The target is a RelE family toxin of a type II toxin-antitoxin system, from Burkholderiales.

Target sequence: MTNQALKACKTLDAKQYRQVVSAILGLLTNPEPHDSQLMRGASRGERRLDVGEYRVIYAIAGETVEILVVGKRNGDEVYKIWERMS

The binder is a nanobody, numbered here sequentially along the chain shown.

Starting nanobody sequence: EVQLVESGGGLVQPGGSLRLSCAASGRTSNILVMGWFRQAPGQEREFVALIVLYRGETDYSDSAKGRFTISRDNAKNTVYLQMNSLKPEDTGVYFCAAIAGGRILSLYWGQGTQVTVSS

Predicted starting complex, target first:
Amino acid sequence: MTNQALKACKTLDAKQYRQVVSAILGLLTNPEPHDSQLMRGASRGERRLDVGEYRVIYAIAGETVEILVVGKRNGDEVYKIWERMS
Amino acid sequence: EVQLVESGGGLVQPGGSLRLSCAASGRTSNILVMGWFRQAPGQEREFVALIVLYRGETDYSDSAKGRFTISRDNAKNTVYLQMNSLKPEDTGVYFCAAIAGGRILSLYWGQGTQVTVSS
């Protein structure tokens, strides 16, 4: 997980954190679940997955994943964070 | 890397209890989540319980809720699964799992411990 993703996860309440962790576990067993989507403009095939009120941006690295951004689903906030990191 | 060693499996009668242990070693500072999965013969490995080590939050499968409790010993990098009111349907190999890593996350598995619930 990036430093941004770790910091964002520390701010989640117990239910939200549990949901995000469970989604990450799912990605480690199936990195392209039906409800994940390719990011527009992705140069490394980065994908997004919505988890309740939150969005997770990640990249597939062989049999593993890199969690790039975690943030609330409001406007373009998560997209802007990802663009600045790209 | 992370190594996981399960213990505590065995044969128990219906209604009985068992406590499973999973000791983690290696790069344990990078472990984010530990949990338990189980696999019955001819079935896929299914989620049982997890605990998030940073905050202590837990989650359970529907079949485990109310009967199983996951907990941890912070001093020893060990998690436990207390299994009460065991049923024949709980029979299977129980695997410890860990999500660990820094920038890249990986899933690690233990070797499994057999739990048999039979009269």

The structures here are predicted rather than measured, and every verdict on binding comes from scoring those predicted interfaces.

## R55V and L105N

For the binder in complex with the target, the R55V and L105N variant is predicted to be a strongly affinity-reducing change, so the parent sequence stays as it was. In the parent, R55 in the second CDR loop uses its side chain to hydrogen-bond the backbone of target L12 and rests against Y17. L105, in the third CDR loop, covers target M1 and pairs backbone to backbone with V65. The model finds no reliable placement for either new residue. One mutation removes a charge and the other puts a polar group in a greasy spot, which may both hurt, but the pair cannot be separated here.

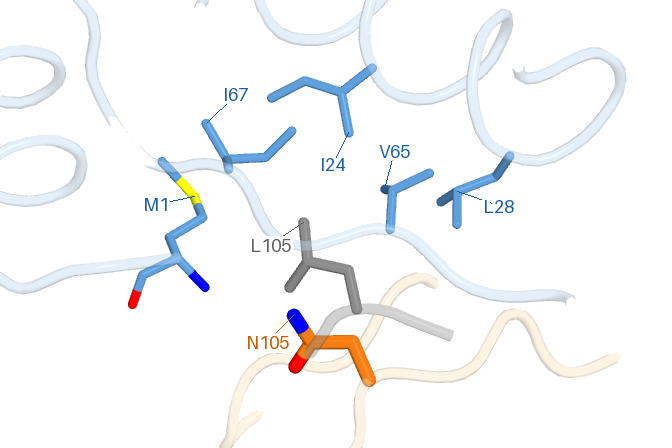
L105N laid onto the parent's pose, with the old side chain in gray, the new one in orange and target residues M1, I24, L28, V65 and I67 in blue. Here and below, any dashes link polar atoms that lie close in one sampled model; the text counts only contacts that most of the models share.

## R103P and I104V

With R103P and I104V in place, predicted binding stays about level, and the parent sequence is kept. Both positions are in the third CDR loop. R103 forms a salt bridge with target E66 and a backbone pairing with M1, while I104 lies against T64 and E66. In the variant, P103 only grazes N3. V104 reaches E66 and L68, and its backbone bonds to N3. The nanobody also shifts, bringing binder L32 onto target L6. These new contacts may offset the lost salt bridge.

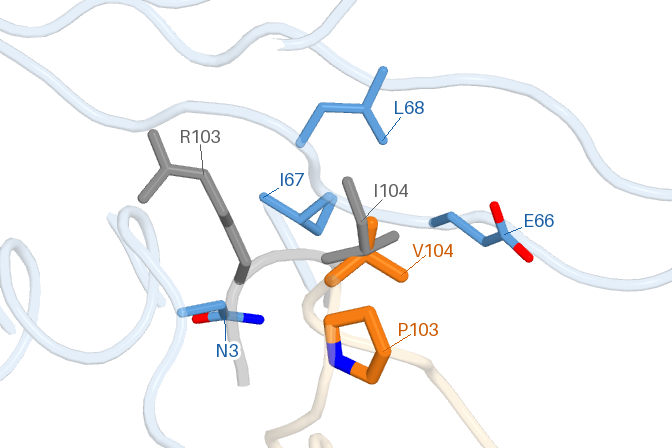
R103P and I104V, with the old binder laid onto the new pose, near target residues N3, E66, I67 and L68.

## S106R

S106R in the binder is expected to raise affinity for the target by a large margin, and this variant becomes the new parent sequence. S106, in the third CDR loop, makes only slight contact with target L28 and T64. R106 lies against T64 and forms a salt bridge with E63. A positive side chain facing a negative one is the likely source of the gain. Next door, L105 also picks up contact with target I24 and V65.

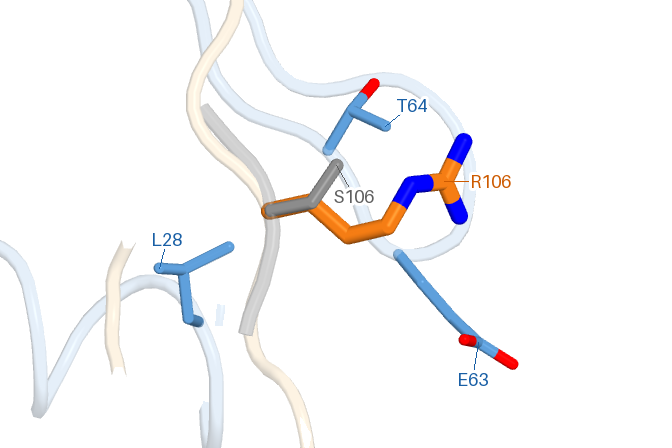
S106R beside target residues L28, E63 and T64.

## R106K and L107A

For the binder in complex with the target, the R106K and L107A variant is predicted to be a strongly affinity-reducing change, and it is not carried forward. R106 gives up its salt bridge with target E63, and K106 lies against E66 instead. A107 still touches L28, as L107 did, and its backbone now bonds to T64. The whole pose moves, and binder V52 loses its contacts with target V21 and R18. The lost salt bridge may matter, though the two mutations arrive together and neither can be blamed alone.

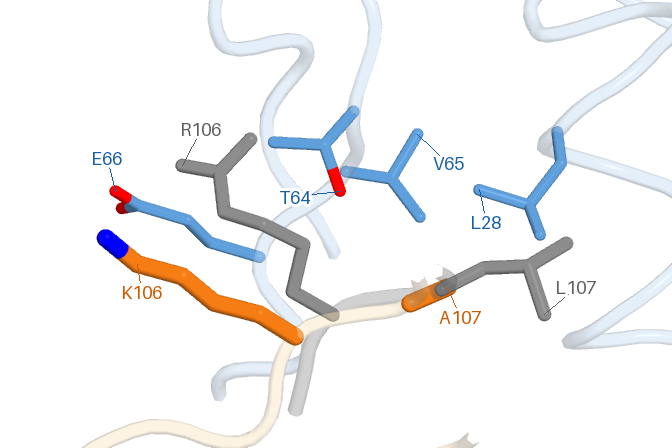
R106K and L107A, with the old binder laid onto the new pose, near target residues L28, T64, V65 and E66.

## Y54K

With Y54K in place, predicted binding falls, and the parent sequence stands. Position 54 is in the second CDR loop. Neither the original tyrosine nor the new lysine holds a steady contact with the target, so the contacts do not explain the drop.

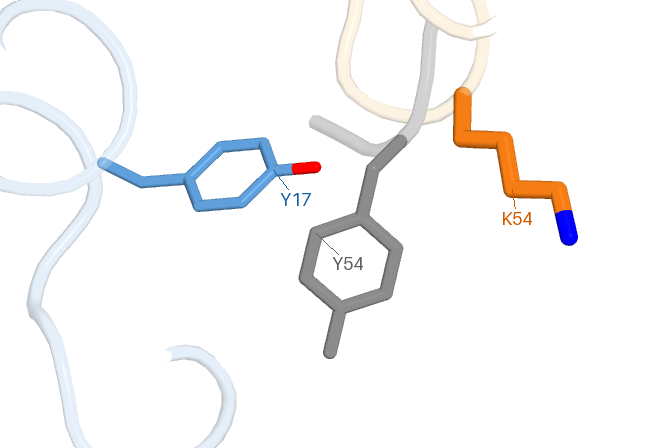
Y54K near target residue Y17.

## Y54K and R55N

Y54K and R55N together in the binder are expected to raise affinity for the target, and this variant becomes the parent sequence. K54 now lies against target Y17. At position 55, the arginine side chain had bonded to the backbone of L12. The asparagine side chain bonds to the backbone of A14 instead, and still rests on A14 itself. Binder E57 gains a salt bridge with target R18, although R106 loses its own with E63. Since Y54K alone is predicted to hurt, the benefit depends on R55N being present. Asparagine, small and polar, may simply suit this spot better than a long charged chain.

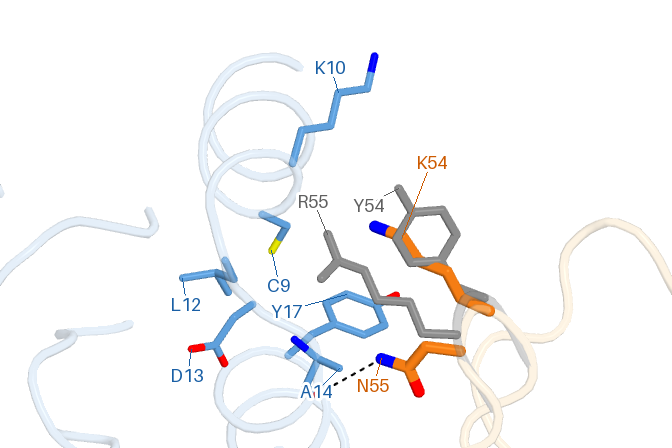
Y54K and R55N beside target residues C9, K10, L12, D13, A14 and Y17.

## L32E, V52Q, L105V and L107M

For the binder in complex with the target, the L32E, V52Q, L105V and L107M variant is predicted to be a strongly affinity-reducing change, so the parent sequence is retained. In the parent, L32 in the first CDR loop lightly touches target Y17, and V52 in the second lies on Y17 and R18. In the third, L105 covers I24 and V65 while L107 covers L28, and both pair with the target's backbone. No trustworthy pose emerges for the replacements. Adding polar groups at 32 and 52, where greasy side chains had been, is a plausible cause, but four mutations at once leave it open.

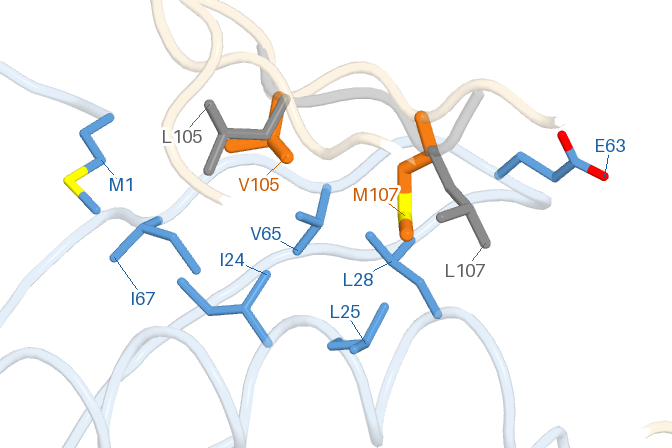
L105V and L107M laid onto the parent's pose, near target residues M1, I24, L25, L28, E63, V65 and I67.

## L107A

With L107A in place, predicted binding falls sharply, and the parent sequence does not change. The smaller side chain still touches target L28, but its backbone bonds to T64 and V65 rather than E63. The pose shifts with it, and binder F47 and V52 lose contacts with target L25 and R18. Binder K54 also ends up close to target K10, and repulsion between those two positive charges may contribute.

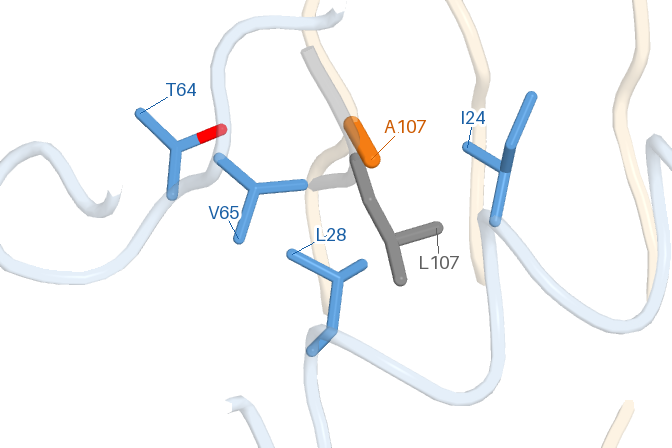
L107A, with the old binder laid onto the new pose, near target residues I24, L28, T64 and V65.

## R103D

R103D in the binder is expected to lower affinity for the target substantially, and the parent sequence remains in use. R103 forms a salt bridge with target E66 and pairs with the backbone of M1. With aspartate there, the model no longer gives a dependable placement. The likely problem is charge: in this pose, the mutation would set one negative side chain against another.

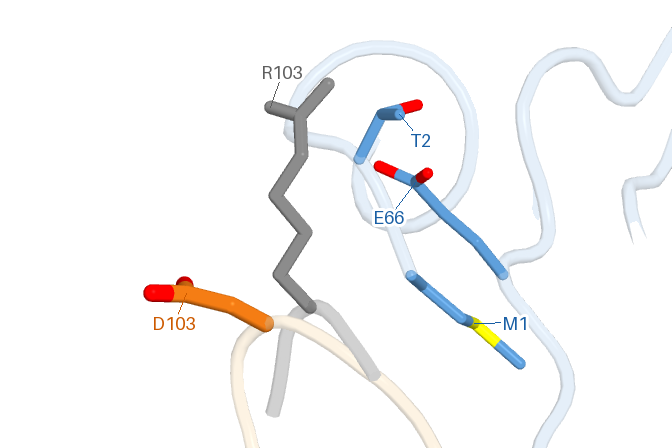
R103D laid onto the parent's pose, near target residues M1, T2 and E66.

## V52I

For the binder in complex with the target, the V52I variant is predicted to be a strongly affinity-reducing change, and the parent sequence holds. V52 lies on target Y17 and R18, while I52 keeps only Y17. The pose moves, K54 leaves Y17, and N55 loses its hydrogen bond to the backbone of A14. Isoleucine is just as greasy as valine but larger, so the extra bulk may not fit here.

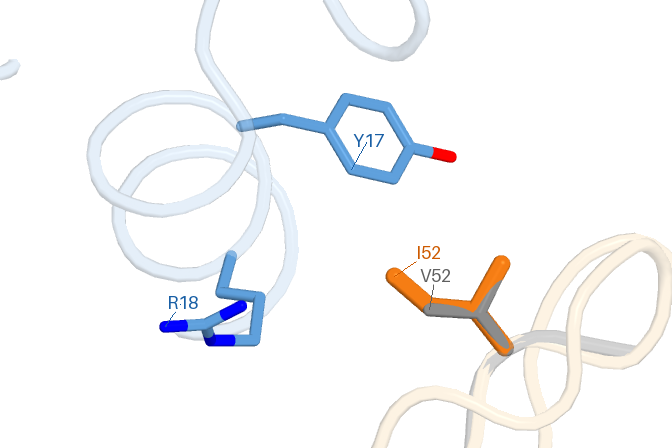
V52I, with the old binder laid onto the new pose, near target residues Y17 and R18.

## R106K

With R106K in place, predicted binding falls by a wide margin, and the mutation is left out of the parent sequence. R106 currently lies against target T64, and the model offers no confident position for K106. Both side chains are positive, so charge alone does not account for the result, and the contacts give no clear reason.

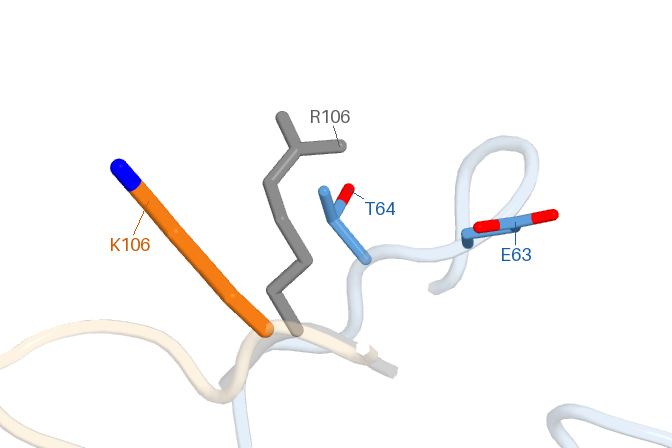
R106K laid onto the parent's pose, near target residues E63 and T64.

## E57W

E57W in the binder is expected to lower affinity for the target markedly, so the parent sequence keeps its glutamate. E57, in the second CDR loop, touches target A14 and forms a salt bridge with R18. W57 covers A14, K15 and R18, which is more surface, but it has no negative charge to offer. Losing the salt bridge probably outweighs the added contact.

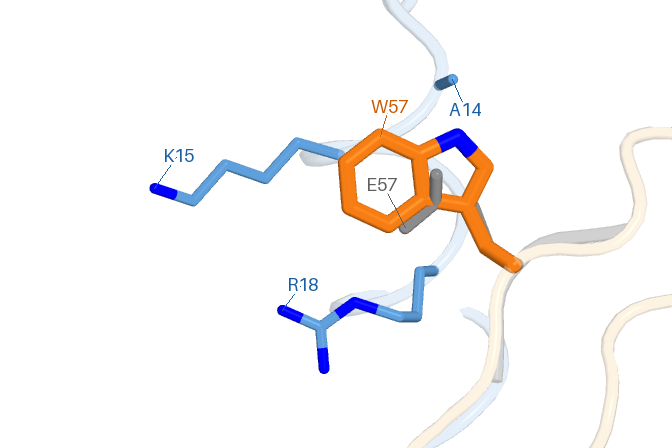
E57W beside target residues A14, K15 and R18.

## R103D, R106K, L107A and Y108S

For the binder in complex with the target, the R103D, R106K, L107A and Y108S variant is predicted to be an affinity-enhancing change, and it becomes the new parent sequence. The pose shifts. D103 now only skims target M1 and N3, K106 lies against E66, and S108 brushes L28 and T64. A107 keeps L28 and moves its backbone pairing from E63 to V65. In the first CDR loop, N30 gains a hydrogen bond to K10, and both N30 and L32 reach L6. R103D, R106K and L107A are each predicted to hurt on their own, so the gain belongs to the combination. One possible reason is that D103 no longer sits against E66 in the new pose.

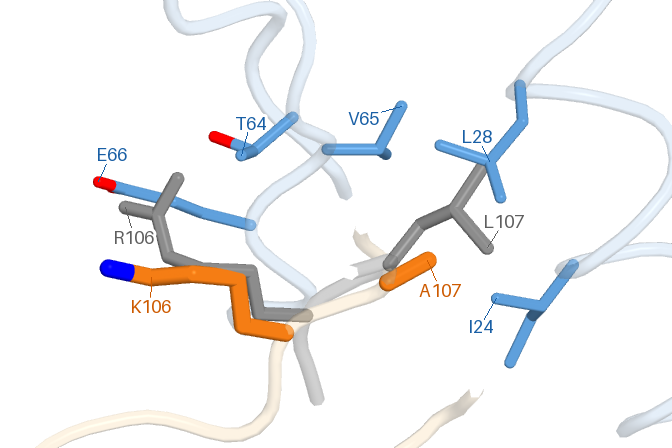
R106K and L107A, with the old binder laid onto the new pose, near target residues I24, L28, T64, V65 and E66.

## L105W

With L105W in place, predicted binding falls steeply, and the parent sequence is unchanged. L105 now lies among target A5, L6 and I67, and pairs with the backbone of I67. W105 keeps that pairing and touches L6, C9, I24 and I67. However, binder N30 and L32 lose L6, and N30 loses its bond to K10. The tryptophan is probably too large to share this space with the first CDR loop.

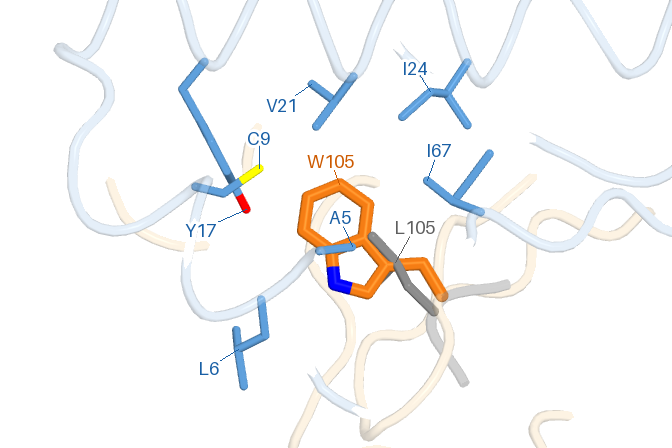
L105W beside target residues A5, L6, C9, Y17, V21, I24 and I67.

## L105N

L105N in the binder is expected to lower affinity for the target by a large margin, and the parent sequence retains its leucine. That leucine sits against the greasy side chains of target A5, L6 and I67. The model cannot place N105 with confidence. A polar side chain is likely a poor match for such surroundings.

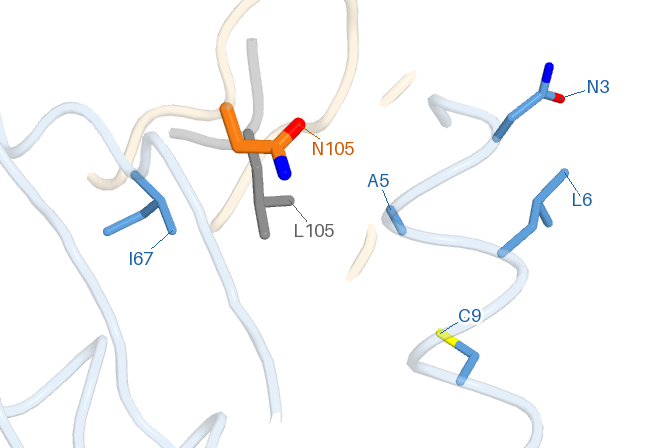
L105N near target residues N3, A5, L6, C9 and I67.

## K106R

For the binder in complex with the target, the K106R variant is predicted to be a roughly affinity-neutral change, and the parent sequence keeps its lysine. K106 lies against target E66. R106 forms a salt bridge with E66 and touches T64. Both side chains put a positive charge near the same acid, which may be why they come out alike.

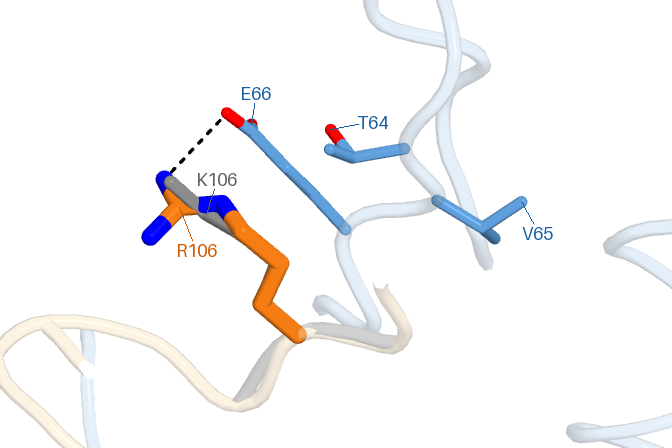
K106R beside target residues T64, V65 and E66.

## K54Y, N55R, K106S and A107L

With K54Y, N55R, K106S and A107L in place, predicted binding falls heavily, and the parent sequence stays put. In the parent, the K54 side chain bonds to the backbone of target L12 and rests on Y17, while N55 barely meets A14. K106 lies against E66, and A107 touches L28 and pairs with V65. None of the four replacements gets a reliable placement. Losing the positive charges at 54 and 106 may contribute, but the mutations are not separated.

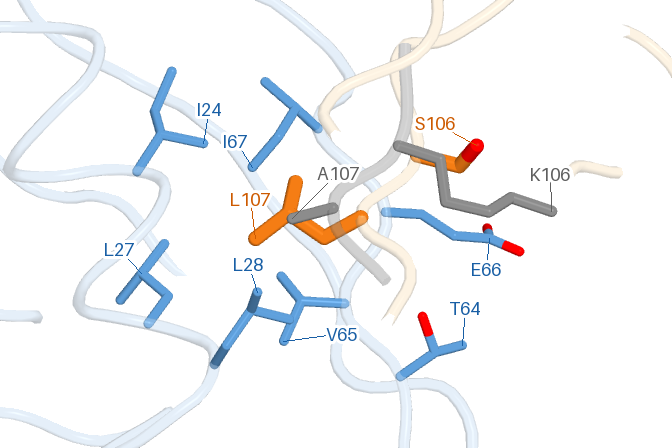
K106S and A107L near target residues I24, L27, L28, T64, V65, E66 and I67.

## What this target wants from a binder

The best design overall is the variant that brought in R103D, R106K, L107A and Y108S on top of Y54K and R55N. It is predicted to bind far better than the starting nanobody.

Final nanobody sequence: EVQLVESGGGLVQPGGSLRLSCAASGRTSNILVMGWFRQAPGQEREFVALIVLKNGETDYSDSAKGRFTISRDNAKNTVYLQMNSLKPEDTGVYFCAAIAGGDILKASWGQGTQVTVSS

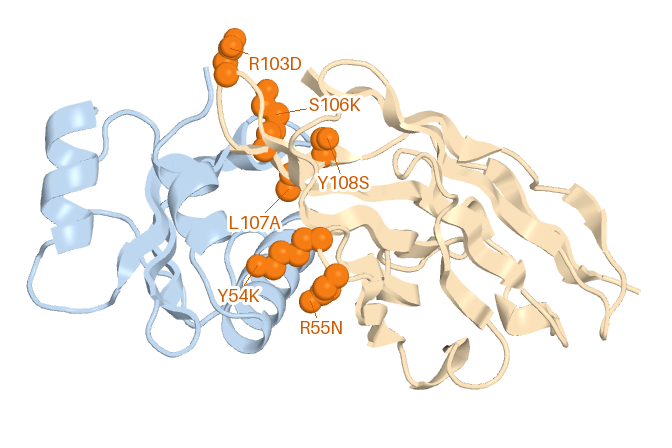
The whole final complex, with the target in pale blue, the binder in pale orange, and the side chains that differ from the start as orange spheres.

The predictions favor a greasy center with charges matched around it. Binder L32, V33, F37, L50 and I99 cover target helix residues such as L6, V21 and L25. Most of these were never tested alone, so their importance is read from contacts only. Position 105 is clearer: leucine is favored, while tryptophan and asparagine are each predicted to cost a great deal. At 52, valine is favored over the slightly larger isoleucine.

Around that center, charge should oppose charge. Target R18 calls for an acid, supplied by E57 and D59, and replacing E57 with tryptophan is predicted to be costly. Target E63 and E66 call for a positive side chain at 106. Arginine there is a large predicted gain over serine, and lysine matches arginine in the final pose, though not in the earlier one.

Other positions depend on their neighbors. K54 is favored with N55 but not with R55. D103 and A107 are predicted to hurt alone, yet they belong to the best design, so they are best treated as parts of a set. The predictions advise against oversized or polar side chains at 105, against giving up the acid at 57, and against judging a third-loop mutation apart from the pose it was tested in.